# Side-chain swaps in a nanobody directed at SEC14-like protein 2

The target was the GOLD domain of human SEC14-like protein 2, and the binder was a 115-residue nanobody, numbered sequentially rather than by an antibody scheme.

Target sequence: KQQYEHSVQISRGSSHQVEYEILFPGCVLRWQFMSDGADVGFGIFLKTKMGERQRAGEMTEVLPNQRYNSHLVPEDGTLTCSDPGIYVLRFDNTYSFIHAKKVNFTVEV

Starting nanobody: QLQLVESGGGLVQAGGSMRLSCAASRNIGDYVMGWHRQAPGKQRELVAKIDDGGADYADSVKGRFTISRDNTKNTVYLQMNSLKVEDTAVYYCAAESYTSFYDYWGQGTQVTVSS

Computed backbone of the complex, before any changes:
Amino acid sequence: KQQYEHSVQISRGSSHQVEYEILFPGCVLRWQFMSDGADVGFGIFLKTKMGERQRAGEMTEVLPNQRYNSHLVPEDGTLTCSDPGIYVLRFDNTYSFIHAKKVNFTVEV
Amino acid sequence: QLQLVESGGGLVQAGGSMRLSCAASRNIGDYVMGWHRQAPGKQRELVAKIDDGGADYADSVKGRFTISRDNTKNTVYLQMNSLKVEDTAVYYCAAESYTSFYDYWGQGTQVTVSS
């Protein structure tokens, strides 16, 4: 049984973003996540501005946003970061009118 | 299983009006119906949704857009007034069941607002 460091509930029509600073080219971002009962969207972005939260359309897409059946099989992946910067893991539930999503996840730098 | 077909899109001048229709292949009374839009290079965003409890709108369209439905025709409408160039996008009709996690999407209709 896998333990996850973080848990988040994402309201209908919303998303959840988590930021990780990558200091050196070639650093590896590793993620694992599982959702409860339903699929969830997920993508990875690189911020283009310092400071406050950016929306997904304002950032550079590093891993395309896609829907994952992470309620059926946990998702596990890695990304070798070509550029230093602030990488943003985005869990997306903006497509749902009705259903909240619960996501458990772990990220290692 | 549920098929959705959008119509009514096209070219319109800024300040103008347009009505989109979404015909469903069967009864829509058990669904939340709504519209999303996606401009080139941007992520898809909610525009409006409607169920038995009423309608909700994105802040960017409140006061200008009205969603409605006709259950006898299994059709949802999006009346778009005071159109802006920023409203240019492909508009997608979507439906989601109250009792399951299934969602359904149309193929989209292009709306282009010229200055």

The site centred on the target's loop from Thr94 to His99, with Arg12, Ala38, Ala56 and Arg67 nearby. Target Phe97 lay against binder Val32, His36, Leu46, Lys49, Ala94 and Glu96, while binder Asp103 formed a salt bridge with target Arg67.

All structures and binding effects here were computed, not measured. Each step swapped binder residues in the baseline, meaning the best design up to then.

## Step 1: Val32→Phe + Lys49→Asp + Glu96→Asn

The prediction for these swaps was a probable loss in affinity. The original residues, one from each CDR loop, all touched target Phe97, and binder Lys49 and Glu96 hydrogen-bonded to its backbone. The variant could not be placed reliably, so disruption of this cluster was only an inference. The baseline stood.

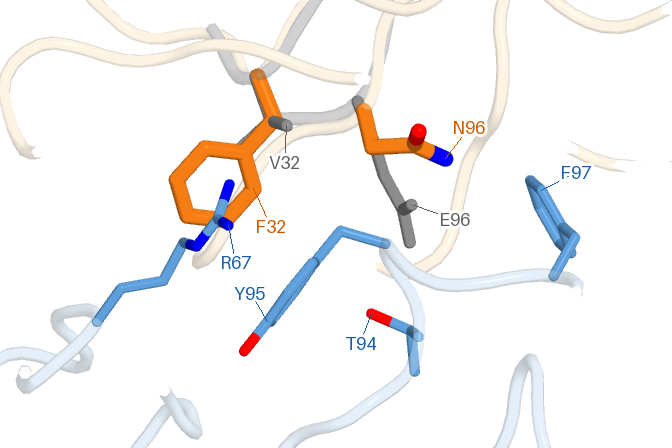
Glu96→Asn and Val32→Phe, old binder overlaid on the new pose, with old side chains gray, new ones orange and target Arg67, Thr94, Tyr95 and Phe97 blue. The close-ups each come from a single predicted structure, whose polar contacts are dashed; some don't hold up in repeat predictions, and the text doesn't count them.

## Step 2: Val32→Phe + Lys49→Trp + Phe101→Asn

In this mutant, predicted binding was diminished. Two binder residues beside target Phe97 became bulky aromatics, and CDR3 lost the ring that had rested on target Ala38 and His99. Crowding was plausible, but no trustworthy pose emerged to show it. The swaps were dropped.

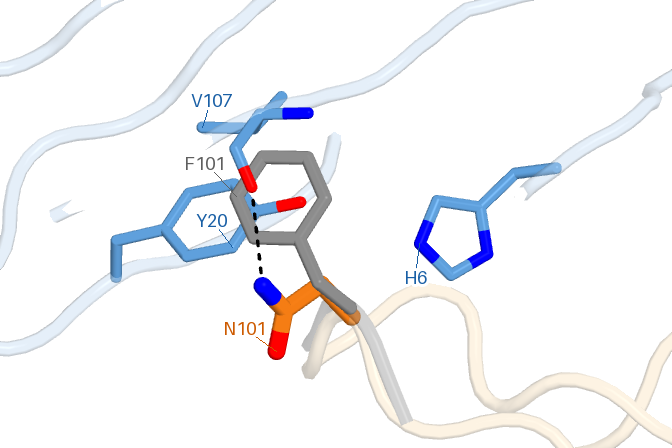
Phe101→Asn, old binder overlaid on the new pose, with target His6, Tyr20 and Val107.

## Step 3: Val32→Met + Met33→Glu + Ala94→Met

This variant's modelled grip neither tightened nor loosened. Binder Met32 still met target Phe97 and Ile98, binder Met94 still met Phe97, and position 33 only grazed it. Flexible methionines may have adapted to the available room. Binder His36 and Glu96 gained hydrogen bonds to the target backbone, while binder Ser100 lost its bond to target His99 and binder Asp103 came near the like-charged target Asp39. The baseline was unchanged.

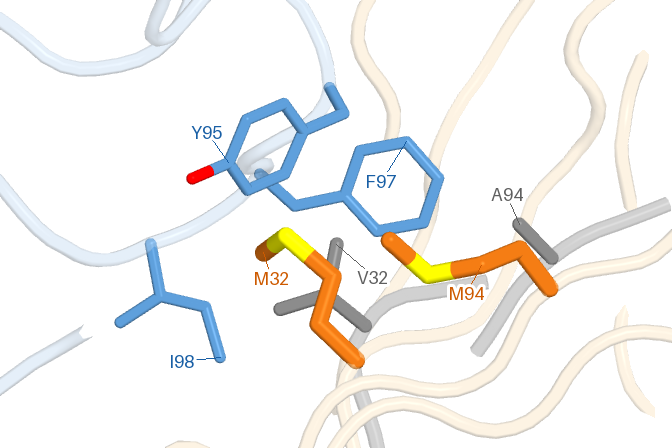
Val32→Met and Ala94→Met with target Tyr95, Phe97 and Ile98.

## Step 4: Lys49→Phe + Glu96→Ile + Ser97→Tyr

The computed verdict was a likely drop in affinity. Neither phenylalanine nor isoleucine could supply the side-chain hydrogen bonds that binder Lys49 and Glu96 had made to the target loop, which may have been the cost. Binder Ser97 had only brushed target Ile98 and His99. The new pose was uncertain, no single swap could be blamed, and none was kept.

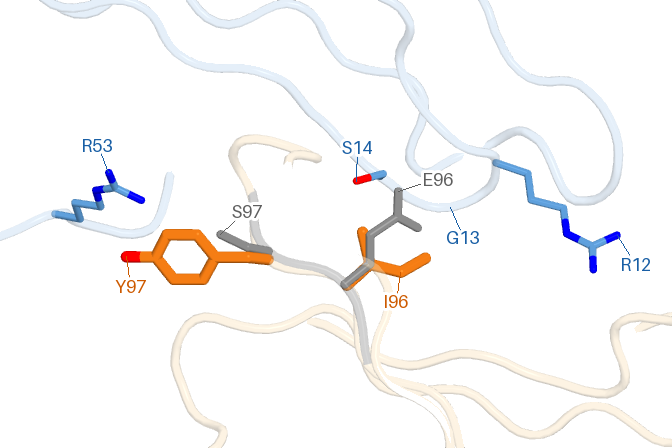
Glu96→Ile and Ser97→Tyr, old binder overlaid on the new pose, with target Arg12, Gly13, Ser14 and Arg53.

## Step 5: Ala55→Ser

Predicted binding was preserved in this mutant. Binder Ala55, in CDR2, had no consistent contact with the target, so an added hydroxyl plausibly mattered little, although the variant's pose was too uncertain to check. The baseline stayed.

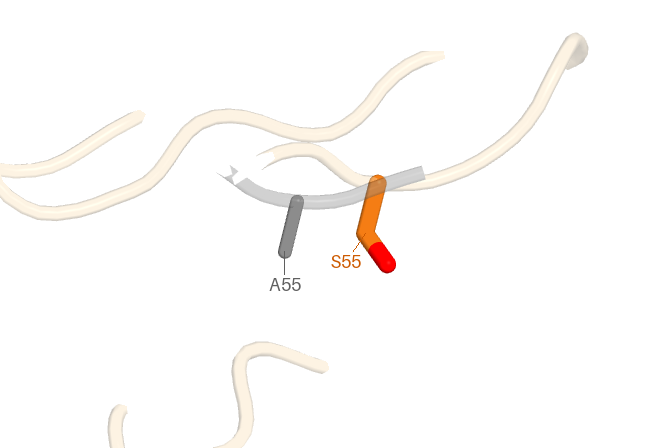
Ala55→Ser, with no target residue close enough to draw.

## Step 6: Ala55→Ser + Ser100→Thr

The expected grip remained about the same. Binder position 55 stayed out of the interface, and Thr100 in CDR3 kept serine's hydrogen bond to target His99. That bond used the binder's backbone, which either residue could provide. Binder Glu96 gained a bond to the backbone of target Ile98, while binder Lys42 approached another positive residue, target Arg55. Neither swap was retained.

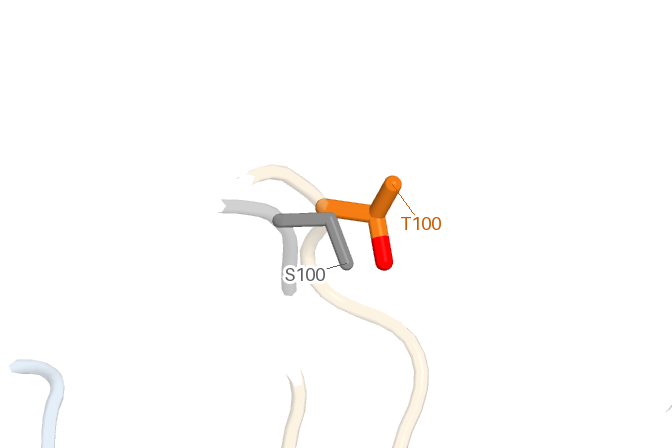
Ser100→Thr, with no target residue within drawing range.

## Step 7: Ala95→Val + Ser100→Lys

The prediction read as a probable loss in affinity. Binder Ala95 had scarcely reached target Phe97, and binder Ser100 had bonded through its backbone to target His99. A branched valine or a long, charged lysine might have disturbed CDR3, but without a dependable pose the cause stayed open. Both were discarded.

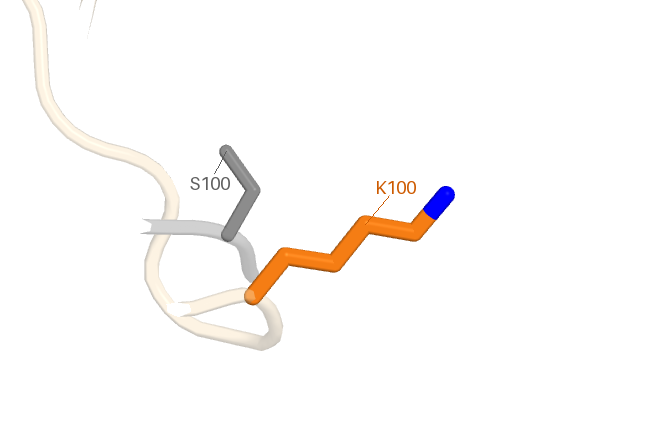
Ser100→Lys, with no target residue near enough to show.

## Step 8: Met33→Thr + Phe101→Pro

In this mutant, predicted binding was enhanced, and it became the baseline. Binder Thr33 in CDR1, like the methionine, only skimmed target Phe97. Binder Pro101 touched target Ala38, whereas phenylalanine had also reached His99, so added contact did not explain the gain. Proline restricts the backbone and may have steadied CDR3, though this step could not separate the two swaps.

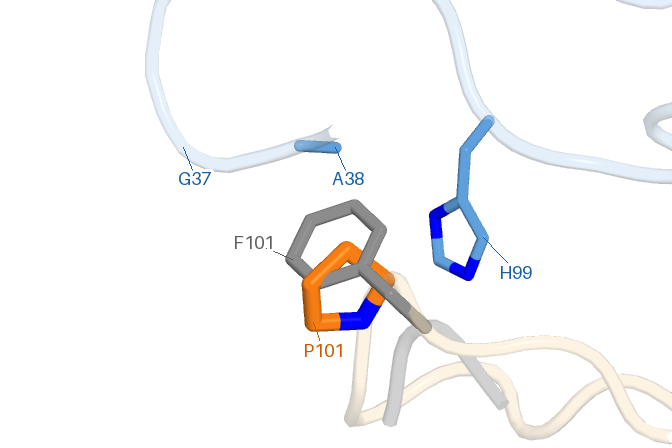
Phe101→Pro with target Gly37, Ala38 and His99.

## Step 9: Tyr31→Phe + Ser100→Thr + Tyr102→Val

The modelled grip tightened, and all three swaps entered the baseline. Binder positions 31 in CDR1 and 102 in CDR3 made no lasting target contact before or after, and Thr100 kept the backbone bond to target His99. Binder Glu96 gained a hydrogen bond to the backbone of target Ile98. However, both that bond and Thr100 had appeared in step 6 without benefit, so the contacts left this gain unexplained.

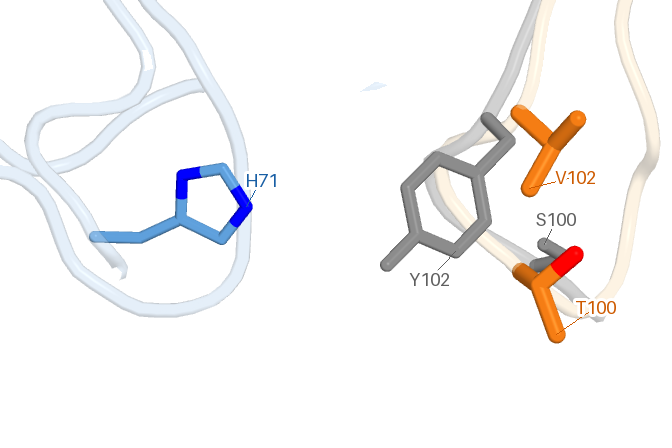
Ser100→Thr and Tyr102→Val with target His71.

## Step 10: Phe31→Tyr + Thr100→Ser + Pro101→Phe

These reversions were predicted to cost affinity and were not kept. Binder position 31 remained off the interface, and position 100 kept its backbone bond. Binder Phe101 spread across target Gly37, Ala38, His99 and Lys101, where proline had touched only Ala38, while binder Glu96 stopped pressing against target Phe97. A broader footprint at one position did not ensure a better design.

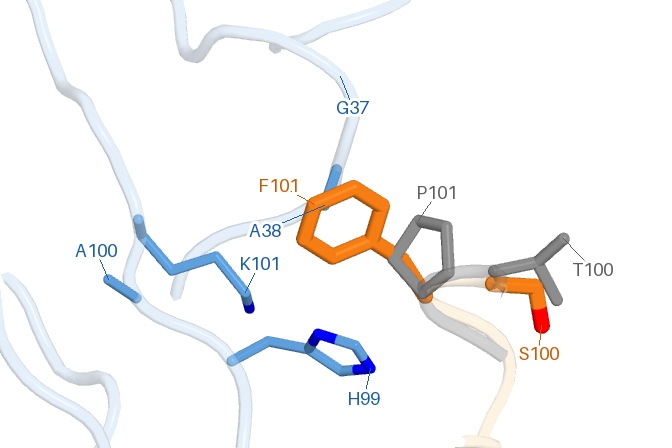
Pro101→Phe and Thr100→Ser with target Gly37, Ala38, His99, Ala100 and Lys101.

## Step 11: Tyr57→Ser

Computed binding was preserved in this mutant, and the baseline stood. Neither side chain at this CDR2 position engaged the target consistently. Binder Gln43 lost contact with target Ala56, and binder Thr100 lost its bond to target His99, suggesting that neither interaction was essential.

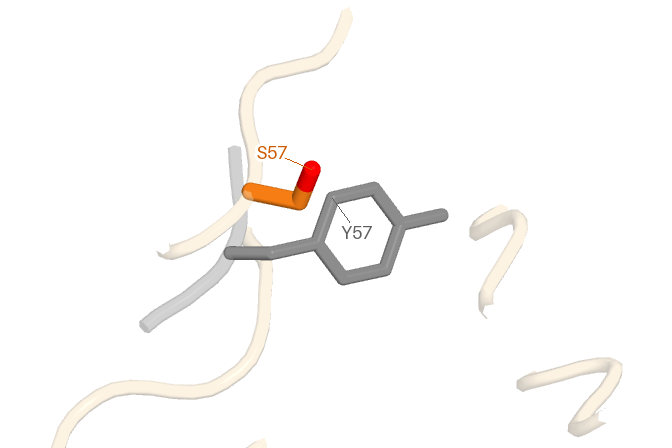
Tyr57→Ser, with no target residue close enough to appear.

## Step 12: Ala94→Met

The predicted grip loosened, so alanine stayed. At this position at the base of CDR3, both side chains lay against target Phe97. The contacts lost elsewhere were those lost harmlessly in step 11, making them a poor explanation. Methionine had been tolerated alongside other swaps in step 3, so any penalty for its bulk seemed to depend on the surrounding residues.

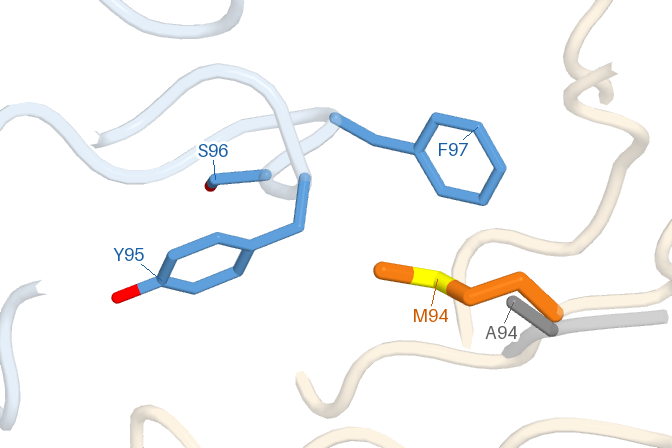
Ala94→Met with target Tyr95, Ser96 and Phe97.

## Step 13: Gly34→Trp + Ala95→Arg + Glu96→Tyr

The prediction was a large loss in affinity. Binder Gly34 and Ala95, tiny residues at the fringe of target Phe97, became very large ones. The binder also gave up Glu96, which had hydrogen-bonded to target Ser96 and the backbone of Phe97 and Ile98. Crowding and lost bonds were both reasonable suspects, but no credible pose was available to distinguish them. The baseline held.

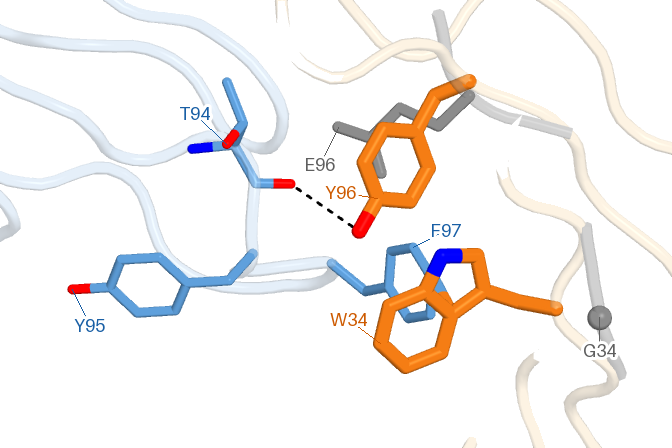
Glu96→Tyr and Gly34→Trp, old binder overlaid on the new pose, with target Thr94, Tyr95 and Phe97.

## Step 14: Pro101→Phe

Modelled binding was diminished in this mutant, and proline was retained. Phenylalanine reached target Gly37 and His99 as well as Ala38. Elsewhere, binder Gln43 left target Ala56, and binder Asp103 moved away from the like-charged target Asp39. This swap isolated position 101 and showed that proline was favored despite touching less, perhaps through its effect on loop shape.

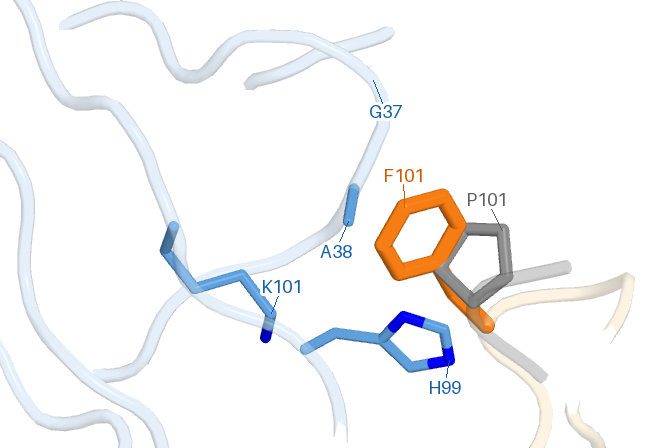
Pro101→Phe with target Gly37, Ala38, His99 and Lys101.

## Step 15: Ser97→Tyr

The computed grip tightened, and the swap joined the baseline. Both residues at this CDR3 position made a backbone hydrogen bond to target His99. Binder Glu96 lost its packing against target Phe97 and Ile98 but kept its hydrogen bonds, so the contacts did not account for the gain. The same tyrosine had been part of the losing combination in step 4, a reminder that a group's outcome need not apply to each member.

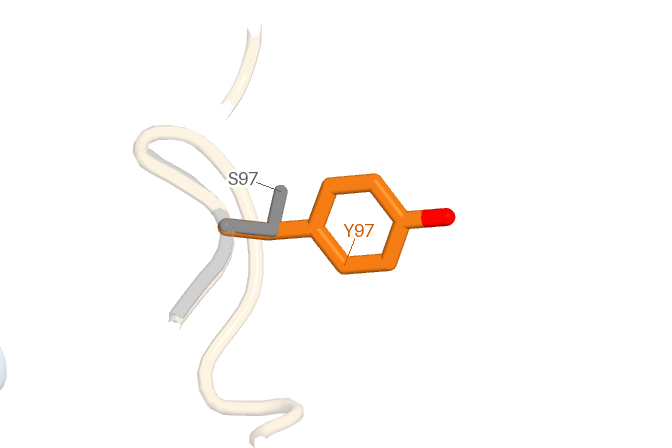
Ser97→Tyr, with no target residue near enough to draw.

## The resulting design

The best design came from step 15 and carried Tyr31→Phe + Met33→Thr + Ser97→Tyr + Ser100→Thr + Phe101→Pro + Tyr102→Val. Its predicted binding was far better than the starting nanobody's, with moderate confidence in the modelled interface.

Final nanobody: QLQLVESGGGLVQAGGSMRLSCAASRNIGDFVTGWHRQAPGKQRELVAKIDDGGADYADSVKGRFTISRDNTKNTVYLQMNSLKVEDTAVYYCAAEYYTTPVDYWGQGTQVTVSS

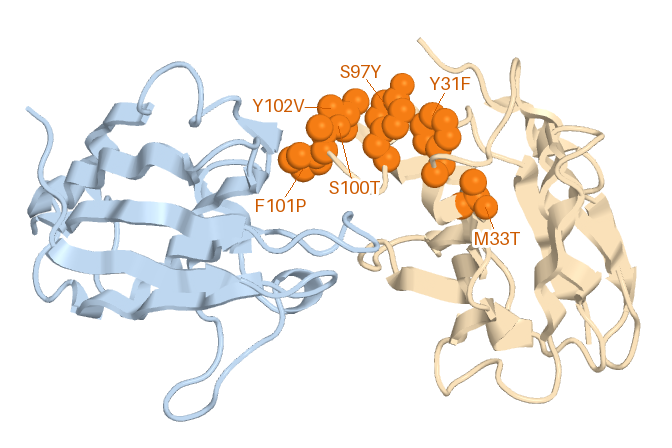
The whole final complex, target pale blue and binder pale orange, with side chains that differ from the start as orange spheres.

## What this target wants from a binder

The predictions favored a pocket around target Phe97, lined by compact binder Val32 and Ala94 together with framework His36 and Leu46. They also favored keeping polar Lys49 and Glu96, which hydrogen-bonded to the target loop, although neither was ever swapped alone. Around this core, aromatic binder Tyr98 and Trp105 covered target Ile98 and Tyr95 respectively, and acidic binder Asp103 paired with target Arg67.

In CDR3, binder positions 97, 98 and 100 held target His99 through their backbones, and single swaps supported tyrosine over serine at 97 and proline over phenylalanine at 101. The predictions disfavored combinations that replaced binder Lys49 or Glu96 or enlarged Gly34 or Ala95, as well as methionine alone at 94. Overall, they favored preserving the pocket and its hydrogen bonds over simply adding contact area.